# Fitting a nanobody to a charged and greasy surface

A surface that mixes charged and nonpolar side chains poses a chemical problem: a binder must cover the greasy patches without stranding a charge or crowding a neighbour. The site here was such a surface, formed by helices and loops of the DNA protection during starvation protein from Porphyromonas gingivalis. All structures and binding outcomes below were predicted by computer, not measured.

Target sequence: MKKILEVTGLKEQQVAPVVKGLSGLLADLQVYYSNLRGFHWNIRGAEFFVLHEQYEKMYDDLAGKIDEVAERILQLGGKPENRFSEYLKVAEVKEEHELVCAASTLKNVTDTLQIIMAKERAIAEVAGEAGDEVTVDLMIGFLSGQEKLVWMLSAYATK

Starting nanobody sequence: QVQLVESGGGLVQTGDSLRLSCAASGRLALVYYMGWFRQAPGKERELVAAIRWKKEGTYYADFAKGRFTISRDNAKNMLYLRMSSLKPEDTAVYYCAADFDVYFTEDPDEWDYWGQGTQVTVSS

Predicted starting complex, target first:
């Protein structure tokens, strides 16, 4: 059977940096996902009902994106990591514990989105140079939702 | 995507010290490792030292341990190699390199971006 990249017409050497970038993004998204679940469980205060629901919606959406990234790695001939211990070794997003208030969790989410979006923009550029338009489109889709989220979180935190 | 420009090479005598610099620019968000490799005439490129770009961690070739120090300044996007107690066998072209892989490797063929190199010559 022909290898995946022989069929799709992408060159292995050209997409190798894309696979590397997506692998790093996967680790960051997994830590972010775990953090959001913690925020959902432990959020307290006057904004409880809004943020409890908001953080759940966010990690539900993120679960789909994690799957898309892992599957794109496979489509490019790579091997997605599934061990959480390995994610923690390489992720730039830091694992959080005991953040329970609106201000601290919102700051963490904003800081996390900055890390993630910078990687997504860089992956899109590398993918474009590799002729990997499908990965470009995937990253643009992620960025579109995340830019909207940043605007909404900024409006929410103003006061 | 990533541009790397080395400087600081030159002709020195045995026992001297020298500091190499590498200016990094472009899309550094994906860079996990920065490093120095060297290539002596007729030899393969070999790792000298590597550093995790945004976390803690350094790696040194055996010949470099105790004599060479890799460091970075992320505010200026600079990578450094301080070389001390230089020997004639350290004569080589020294290359700055960057890698997107989350896993470290000594294999130069696996590193994604390279500078043009700077010559270091150590006379007797």
């Amino acid at each position: 059977m022909k290898k995946i990249l022989e069929v799709t017409g992408l060159k292995e050497q050209q997409v190798a940096p894309v696979v590397k970038g997506l692998s790093g993004l996967l680790a960051d998204l997994q830590v972010y996902y775990s953090n959001l679940r913690g925020f959902h469980w432990n959020i307290r205060g006057a904004e409880f009902f809004v943020l409890h629901e908001q953080y759940e919606k966010m990690y539900d959406d993120l679960a789909g994106k994690i799957d898309e990234v892992a599957e794109r790695i496979l489509q490019l001939g790579g091997k997605p990591e599934n061990r959480f211990s390995e994610y923690l070794k390489v992720a730039e997003v830091k694992e959080e514990h005991e953040l329970v208030c609106a201000a601290s969790t919102l700051k963490n989410v904003t800081d996390t989105l900055q890390i993630i979006m910078a990687k997504e923009r860089a992956i899109a550029e590398v993918a474009g140079e590799a002729g990997d338009e499908v990965t470009v489109d995937l990253m643009i889709g992620f960025l579109s939702g995340q830019e909207k989220l940043v605007w909404m979180l900024s409006a929410y935190a103003t006061k | 995507q990533v541009q790397l420009v080395e400087s600081g090479g030159g002709l020195v005598q045995t026992g001297d010290s020298l500091r190499l610099s590498c200016a990094a620019s472009g899309r550094l968000a994906l860079v996990y490792y920065m490093g120095w490799f060297r290539q002596a005439p007729g030899k393969e490129r070999e790792l000298v030292a590597a550093i995790r770009w945004k976390k803690e961690g350094t790696y040194y070739a055996d010949f470099a341990k105790g004599r060479f120090t890799i460091s970075r300044d992320n505010a200026k996007n600079m990578l450094y190699l301080r070389m001390s107690s230089l020997k004639p066998e350290d004569t080589a072209v020294y290359y700055c390199a960057a890698d997107f892989d989350v896993y470290f490797t000594e294999d130069p063929d696996e590193w994604d971006y390279w500078g043009q190199g700077t010559q270091v010559t150590v006379s007797s």

Numbering runs sequentially along each chain rather than following an antibody scheme. The nanobody's binding loops, CDR1, CDR2 and CDR3, all reached the target. Each design was built on, and compared with, the best one so far, the incumbent.

## Design 1

The swap was glutamate 110 to aspartate in CDR3, where the backbone hydrogen-bonded to target Lys20. The predicted verdict was an equivalent binder, and the incumbent stayed. Asp110 kept the bond, which probably cared little about side-chain length because it came from the backbone.

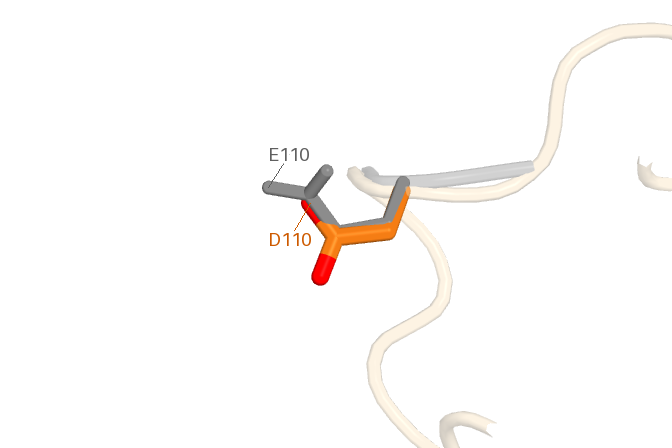
Glutamate 110 to aspartate, with no target residue near enough to draw; close-ups show old side chains in gray, new ones in orange and target residues in blue. In every panel, a dashed line is a polar contact in that particular model; the discussion ignores those that don't recur across predictions.

## Design 2

In CDR3, tyrosine 103 to phenylalanine altered a hydrogen-bonding partner of target Glu81. Frankly, the prediction looked like a large step backward, and the swap was dropped. No reliable binding geometry emerged. Phenylalanine lacks only the hydroxyl, suggesting that this group helped anchor the loop to the target's carboxylate.

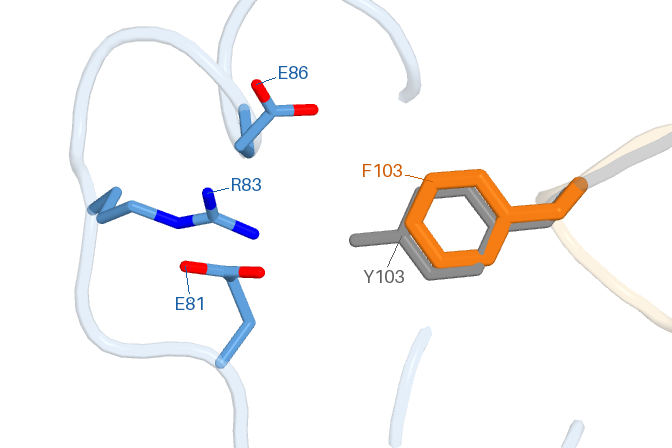
Tyrosine 103 to phenylalanine, with target Glu81, Arg83 and Glu86.

## Design 3

Tyrosine 113 to histidine replaced a CDR3 residue that grazed target Val126. The modelled interaction was essentially undisturbed, so the incumbent stood. His113 made no lasting contact, and binder Lys54 came near the like-charged target Lys119. The tyrosine had apparently contributed little.

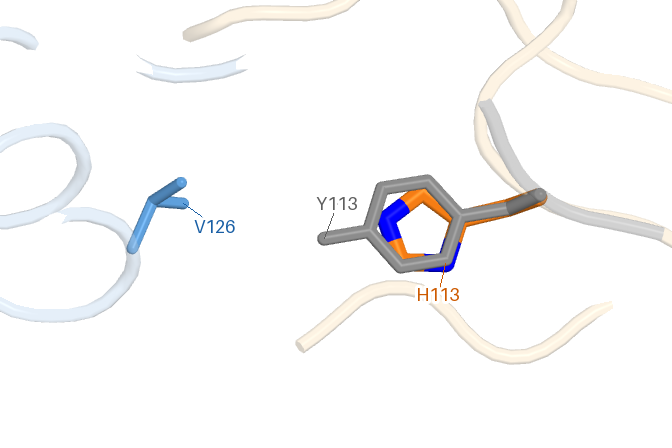
Tyrosine 113 to histidine, with target Val126.

## Design 4

Aspartate 101 to glycine removed a CDR3 side chain that lay against target Lys20. Once glycine was in the sequence, predicted affinity was much higher, and this became the incumbent.

Gly101 only brushed Lys20, but binder Arg52 gained a hydrogen bond to the backbone of target Val90, and binder Tyr103 settled against that valine. An acid beside a lysine looks attractive, yet Asp101 had formed no salt bridge. Glycine may have relieved crowding or allowed a more favorable bend in the loop.

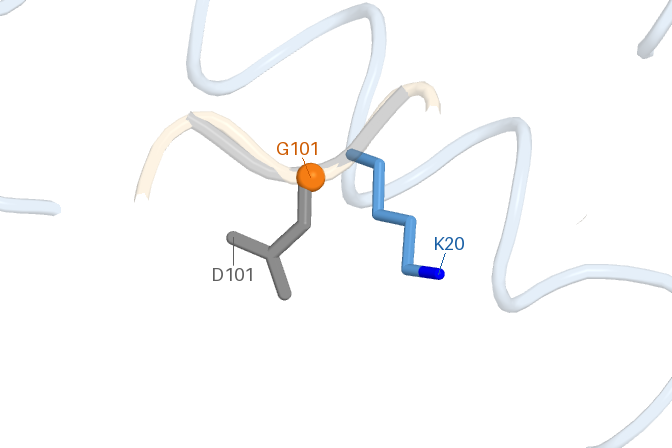
Aspartate 101 to glycine, with target Lys20.

## Design 5

This design combined leucine 30 to glutamate, tyrosine 32 to phenylalanine and tyrosine 103 to arginine. In CDR1, Leu30 had nestled against target Gly21, Lys119, Ala122 and Ile123, while Tyr32 covered Gly24 and Val90 and hydrogen-bonded to Lys119. Binder Tyr103 had bonded to target Glu81 and Glu86 and touched Val90.

As a whole, the variant was expected to bind far less tightly and was discarded. It had no dependable placement. A charge in leucine's greasy seat was a plausible cause, but so was the loss of either tyrosine.

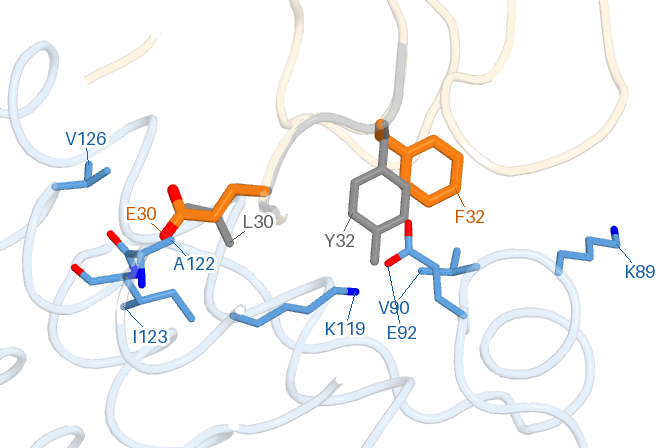
Leucine 30 to glutamate and tyrosine 32 to phenylalanine, overlaid on the earlier pose, with target residues including Val90, Lys119, Ala122 and Ile123.

## Design 6

Tyrosine 32 to glutamine replaced the CDR1 ring that touched target Gly24 and Val90 and bonded to Lys119. The computed verdict was an improved binder, which became the incumbent.

Gln32 merely skimmed those residues, while binder Val102 gained packing on target Ser23. Binder Ala29 eased off target Ala118, and the bonds from binder Arg52 to Val90 and Tyr103 to Glu86 disappeared. These contacts did not explain the gain, though a slimmer side chain may have let the loops seat differently.

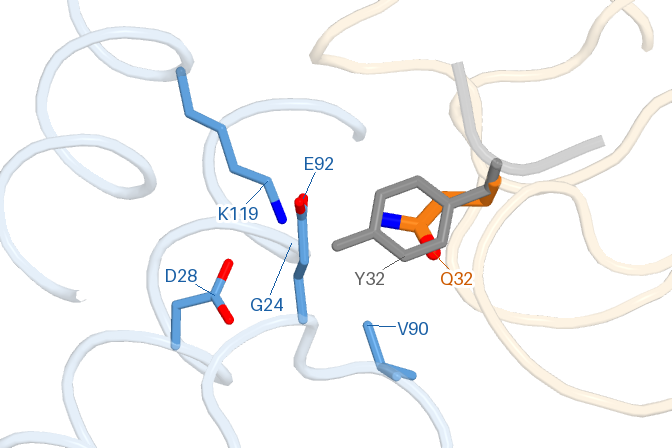
Tyrosine 32 to glutamine, with target Gly24, Asp28, Val90, Glu92 and Lys119.

## Design 7

The swaps were arginine 27 to histidine, glutamate 110 to isoleucine and aspartate 112 to serine. Arg27 in CDR1 had rested on target Ala122 and formed a salt bridge with Glu125. In CDR3, Glu110 had bonded to target Lys20 through its backbone, and Asp112 had salt-bridged that lysine and touched Pro17.

The prediction looked like a wash, and the incumbent remained. His27 hydrogen-bonded to target Glu125 and packed on Ala122 and Val126, while Ser112 and the Ile110 backbone bonded to Lys20. Hydrogen bonds seemingly stood in for the salt bridges, although gains and losses could have cancelled.

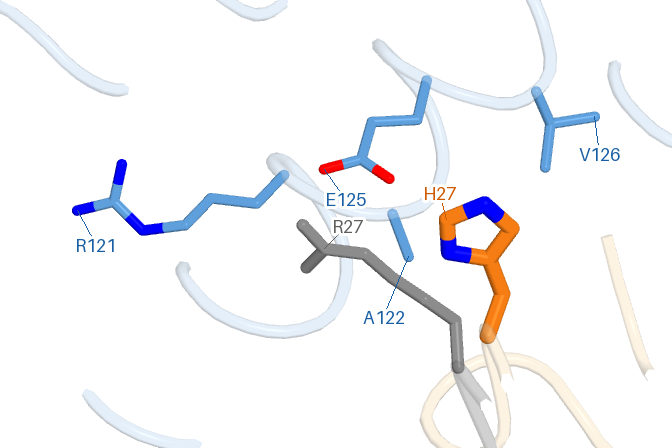
Arginine 27 to histidine, with target Arg121, Ala122, Glu125 and Val126.

## Design 8

Glutamine 32 to glutamate came with arginine 52 to glutamine and glutamate 110 to lysine. Gln32 had lightly touched target Gly24, Val90 and Lys119. Arg52 in CDR2 had bonded to the backbone of target Lys89, and the Glu110 backbone to Lys20.

With these swaps, the modelled interaction was badly undermined, and none was kept. Glu32 and Gln52 held no stable contacts, though Lys110 retained its bond and binder Lys55 found the backbone of target Lys89 and Val90. Losing arginine's reach or placing a positive charge near Lys20 could have hurt, but no swap was isolated.

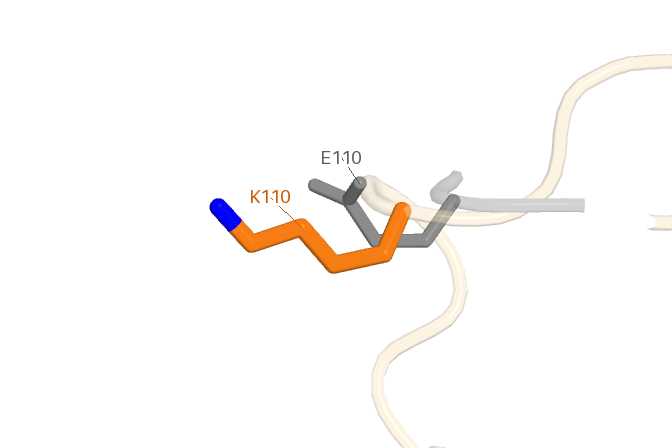
Glutamate 110 to lysine, with no target residue near enough to draw.

## Design 9

Glycine 101 to arginine put a long side chain where the binder just brushed target Lys20. With arginine in place, predicted affinity was much lower, so glycine stayed. Arg101 pressed against the like-charged lysine, and binder Asp112 lost its packing there. Repulsion was plausible, but aspartate had also trailed glycine, pointing to bulk or backbone shape as well.

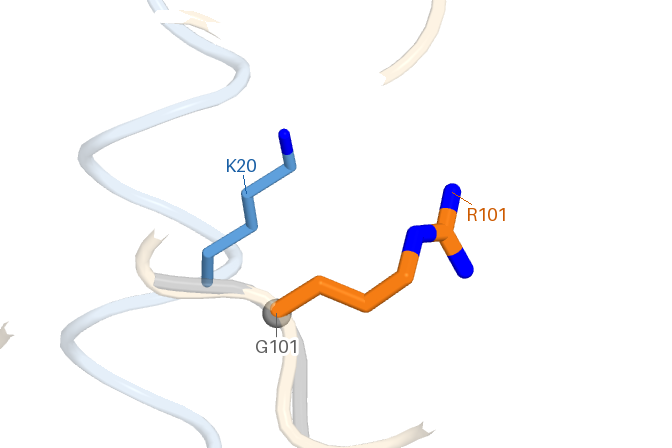
Glycine 101 to arginine, with target Lys20.

## Design 10

The swaps were alanine 29 to valine, phenylalanine 100 to leucine and aspartate 109 to asparagine. Ala29 in CDR1 had made glancing contact with target Ala118, Lys119 and Ala122. In CDR3, Phe100 had covered target Pro17 and Lys20, while Asp109 had no persistent partner.

Taken together, the swaps were expected to tighten binding, and this became the incumbent. Val29 packed properly where alanine had only grazed, Leu100 kept phenylalanine's contacts, and Asn109 remained unengaged. Better filling of the helical surface by valine was an appealing explanation, but the credit belonged to the combination.

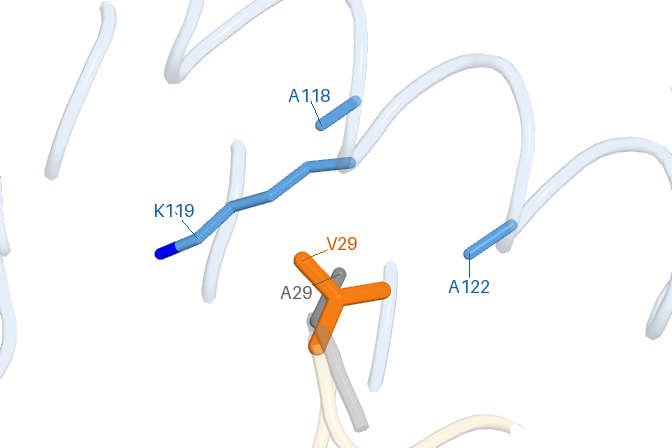
Alanine 29 to valine, with target Ala118, Lys119 and Ala122.

## Design 11

Glycine 101 to threonine revisited the light contact with target Lys20. The predicted verdict was a severely impaired binder, and it was set aside. Thr101 packed on Lys20 and hydrogen-bonded to it, but binder Tyr103 lost target Glu81. Acidic, basic and neutral side chains had all fallen well short of glycine, suggesting a need for space or backbone freedom.

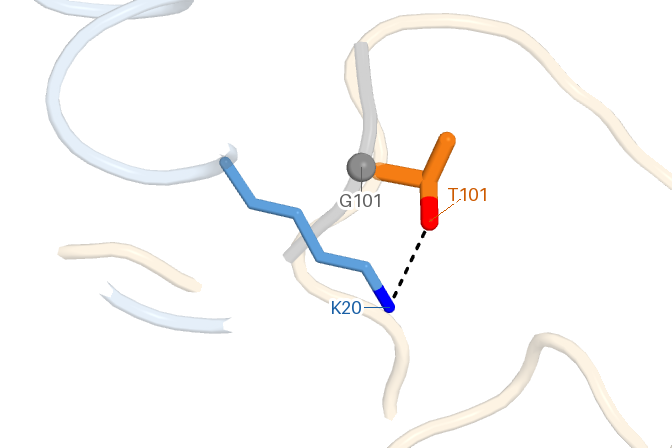
Glycine 101 to threonine, with target Lys20.

## Design 12

This design joined lysine 54 to tyrosine, valine 102 to asparagine and glutamate 110 to aspartate. Lys54 in CDR2 had salt-bridged target Glu92, Val102 in CDR3 had sat against Ser23 and Val90, and the Glu110 backbone had bonded to Lys20.

The prediction looked like a major step backward, leaving the incumbent in place. Tyr54 found no steady partner, Asn102 kept only Val90, and binder Arg27 lost target Val126 and Glu129. Asp110 retained its bond and had been harmless in design 1, so the broken Lys54 salt bridge and polar Asn102 were likelier causes.

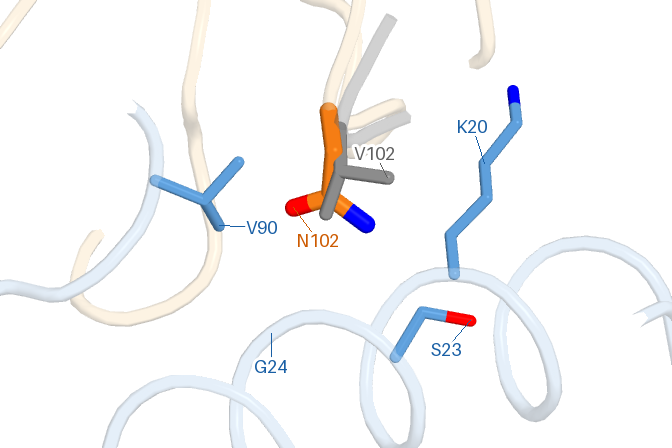
Valine 102 to asparagine, with target Lys20, Ser23, Gly24 and Val90.

## Design 13

Leucine 30 to isoleucine accompanied leucine 100 to threonine and glutamate 110 to glutamine. Leu30 had lain against target Lys119, Ala122 and Ile123, Leu100 against Pro17 and Lys20, and the Glu110 backbone had bonded to Lys20.

The computed interaction was greatly weakened, and the swaps were abandoned. No convincing complex formed. Isoleucine and threonine both branch close to the backbone, and threonine is also polar, so either might have spoiled a nonpolar contact.

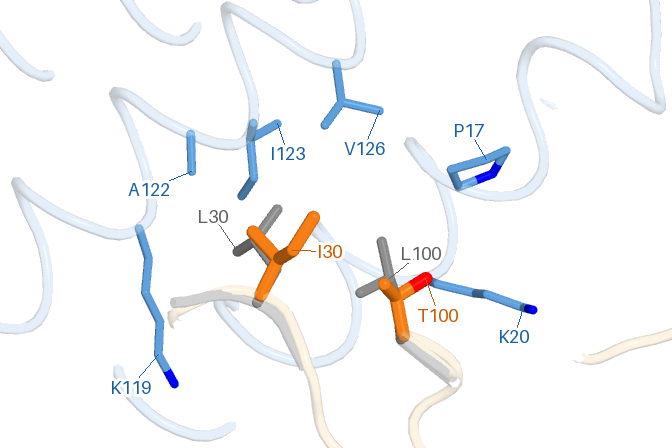
Leucine 30 to isoleucine and leucine 100 to threonine, overlaid on the earlier pose, with target residues including Pro17, Lys20, Lys119, Ala122 and Ile123.

## Design 14

Valine 102 to leucine enlarged the CDR3 residue resting on target Ser23 and Val90. Once leucine was present, predicted affinity was lower, so valine stayed. Leu102 also reached target Gly24, but binder Tyr103 lost its bond to Glu81, and binder Lys55 its bond to the Leu88 backbone. The extra bulk probably nudged these residues out of position.

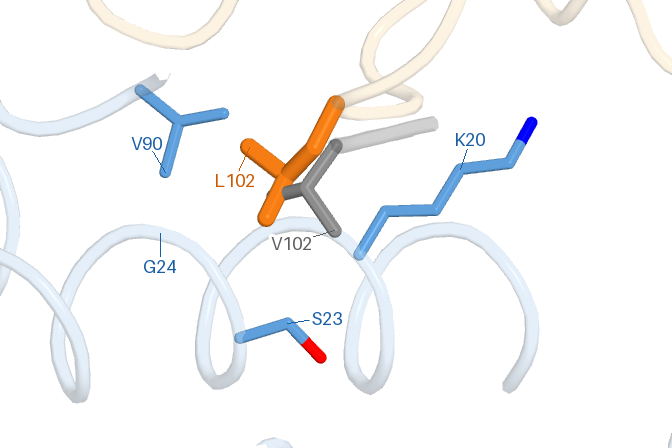
Valine 102 to leucine, with target Lys20, Ser23, Gly24 and Val90.

## Design 15

Valine 29 to tryptophan changed the CDR1 residue seated on target Ala118, Lys119 and Ala122. Taken alone, this swap was expected to loosen binding greatly, and it was not kept. The nanobody had no trustworthy position on the target. A space that accepted alanine or valine was probably too shallow for an indole ring.

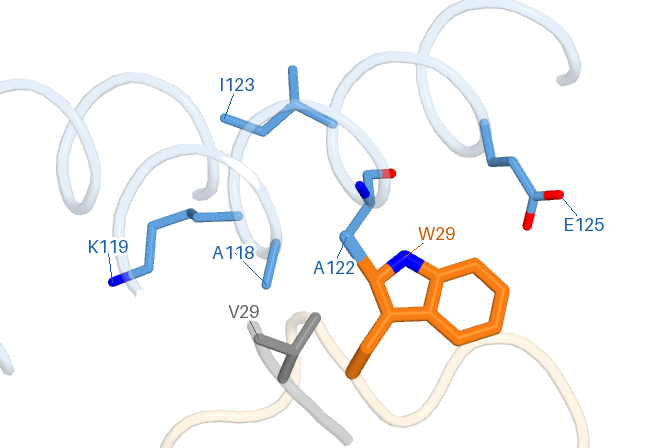
Valine 29 to tryptophan, with target Ala118, Lys119, Ala122, Ile123 and Glu125.

## Design 16

The swaps were leucine 30 to asparagine, glutamate 110 to leucine and aspartate 112 to asparagine. Leu30 had contacted target Lys119, Ala122 and Ile123, while the Glu110 backbone and Asp112 carboxylate held Lys20.

The modelled verdict was a much poorer binder, and the incumbent stood. No binding mode was credible. Design 7 had tolerated comparable changes at 110 and 112, making polar Asn30 the leading, though unproven, suspect.

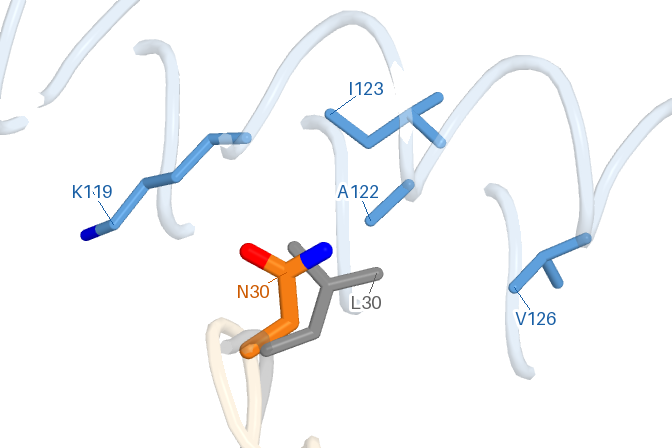
Leucine 30 to asparagine, overlaid on the earlier pose, with target Lys119, Ala122, Ile123 and Val126.

## Design 17

Leucine 30 to phenylalanine placed an aromatic ring where the binder met target Lys119, Ala122 and Ile123. The prediction looked like a long step backward, and leucine was retained. The placement again became uncertain. Because this lone swap preserved nonpolar character, the site probably selected for shape too.

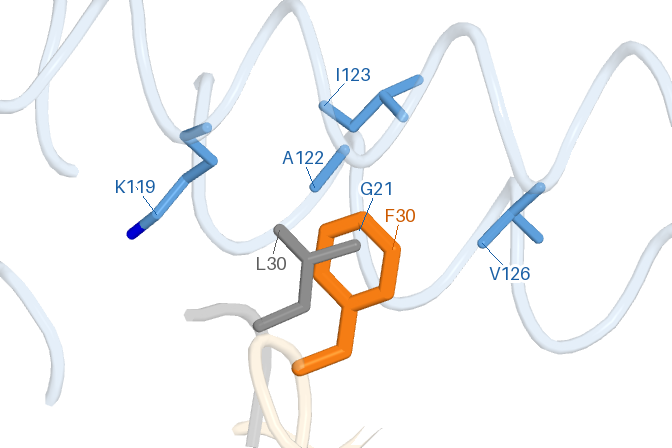
Leucine 30 to phenylalanine, with target Gly21, Lys119, Ala122, Ile123 and Val126.

## The resulting nanobody

Design 10 was the best overall, with a confidently modelled interface and far better predicted binding than the start. It carried aspartate 101 to glycine, tyrosine 32 to glutamine, alanine 29 to valine, phenylalanine 100 to leucine and aspartate 109 to asparagine.

Final sequence: QVQLVESGGGLVQTGDSLRLSCAASGRLVLVQYMGWFRQAPGKERELVAAIRWKKEGTYYADFAKGRFTISRDNAKNMLYLRMSSLKPEDTAVYYCAADLGVYFTEDPNEWDYWGQGTQVTVSS

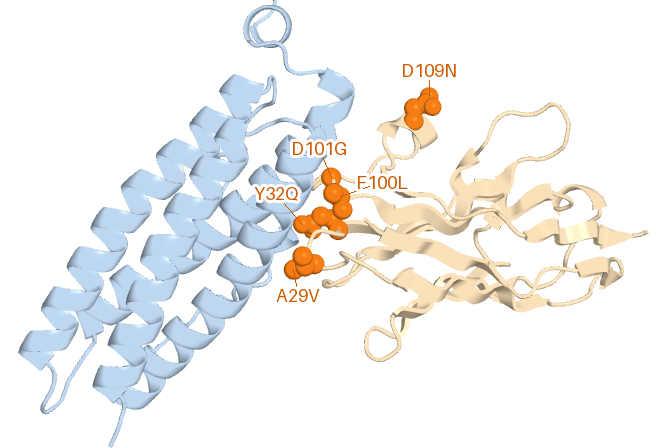
The final complex, with the target in pale blue, the binder in pale orange and side chains that differ from the start as orange spheres.

## What this target wants from a binder

The predictions favored modest, closely fitted nonpolar side chains: binder Val29 and Leu30 on the target helix from Ala118 to Ile123, Leu100 over Pro17 and Lys20, and Val102 against Ser23 and Val90. They preferred glycine at binder position 101 and glutamine over tyrosine at 32.

Around this packing, the favored model paired binder Tyr103's hydroxyl with target Glu81, Lys54 with Glu92, and Arg27 with Glu125 and Glu129. Binder Asp99 and Asp112 met target Lys20, while Arg52 and Lys55 gripped the target backbone from Leu88 to Ala91. Binder positions 110 and 113 appeared more forgiving, as did 27 and 112 when changed together with hydrogen bonding preserved.

The predictions argued against bulky rings at binder positions 29 and 30, enlarging 102, adding a side chain at 101 and removing the hydroxyl at 103. Extra contacts did not pay when they came at the expense of the surrounding hydrogen bonds.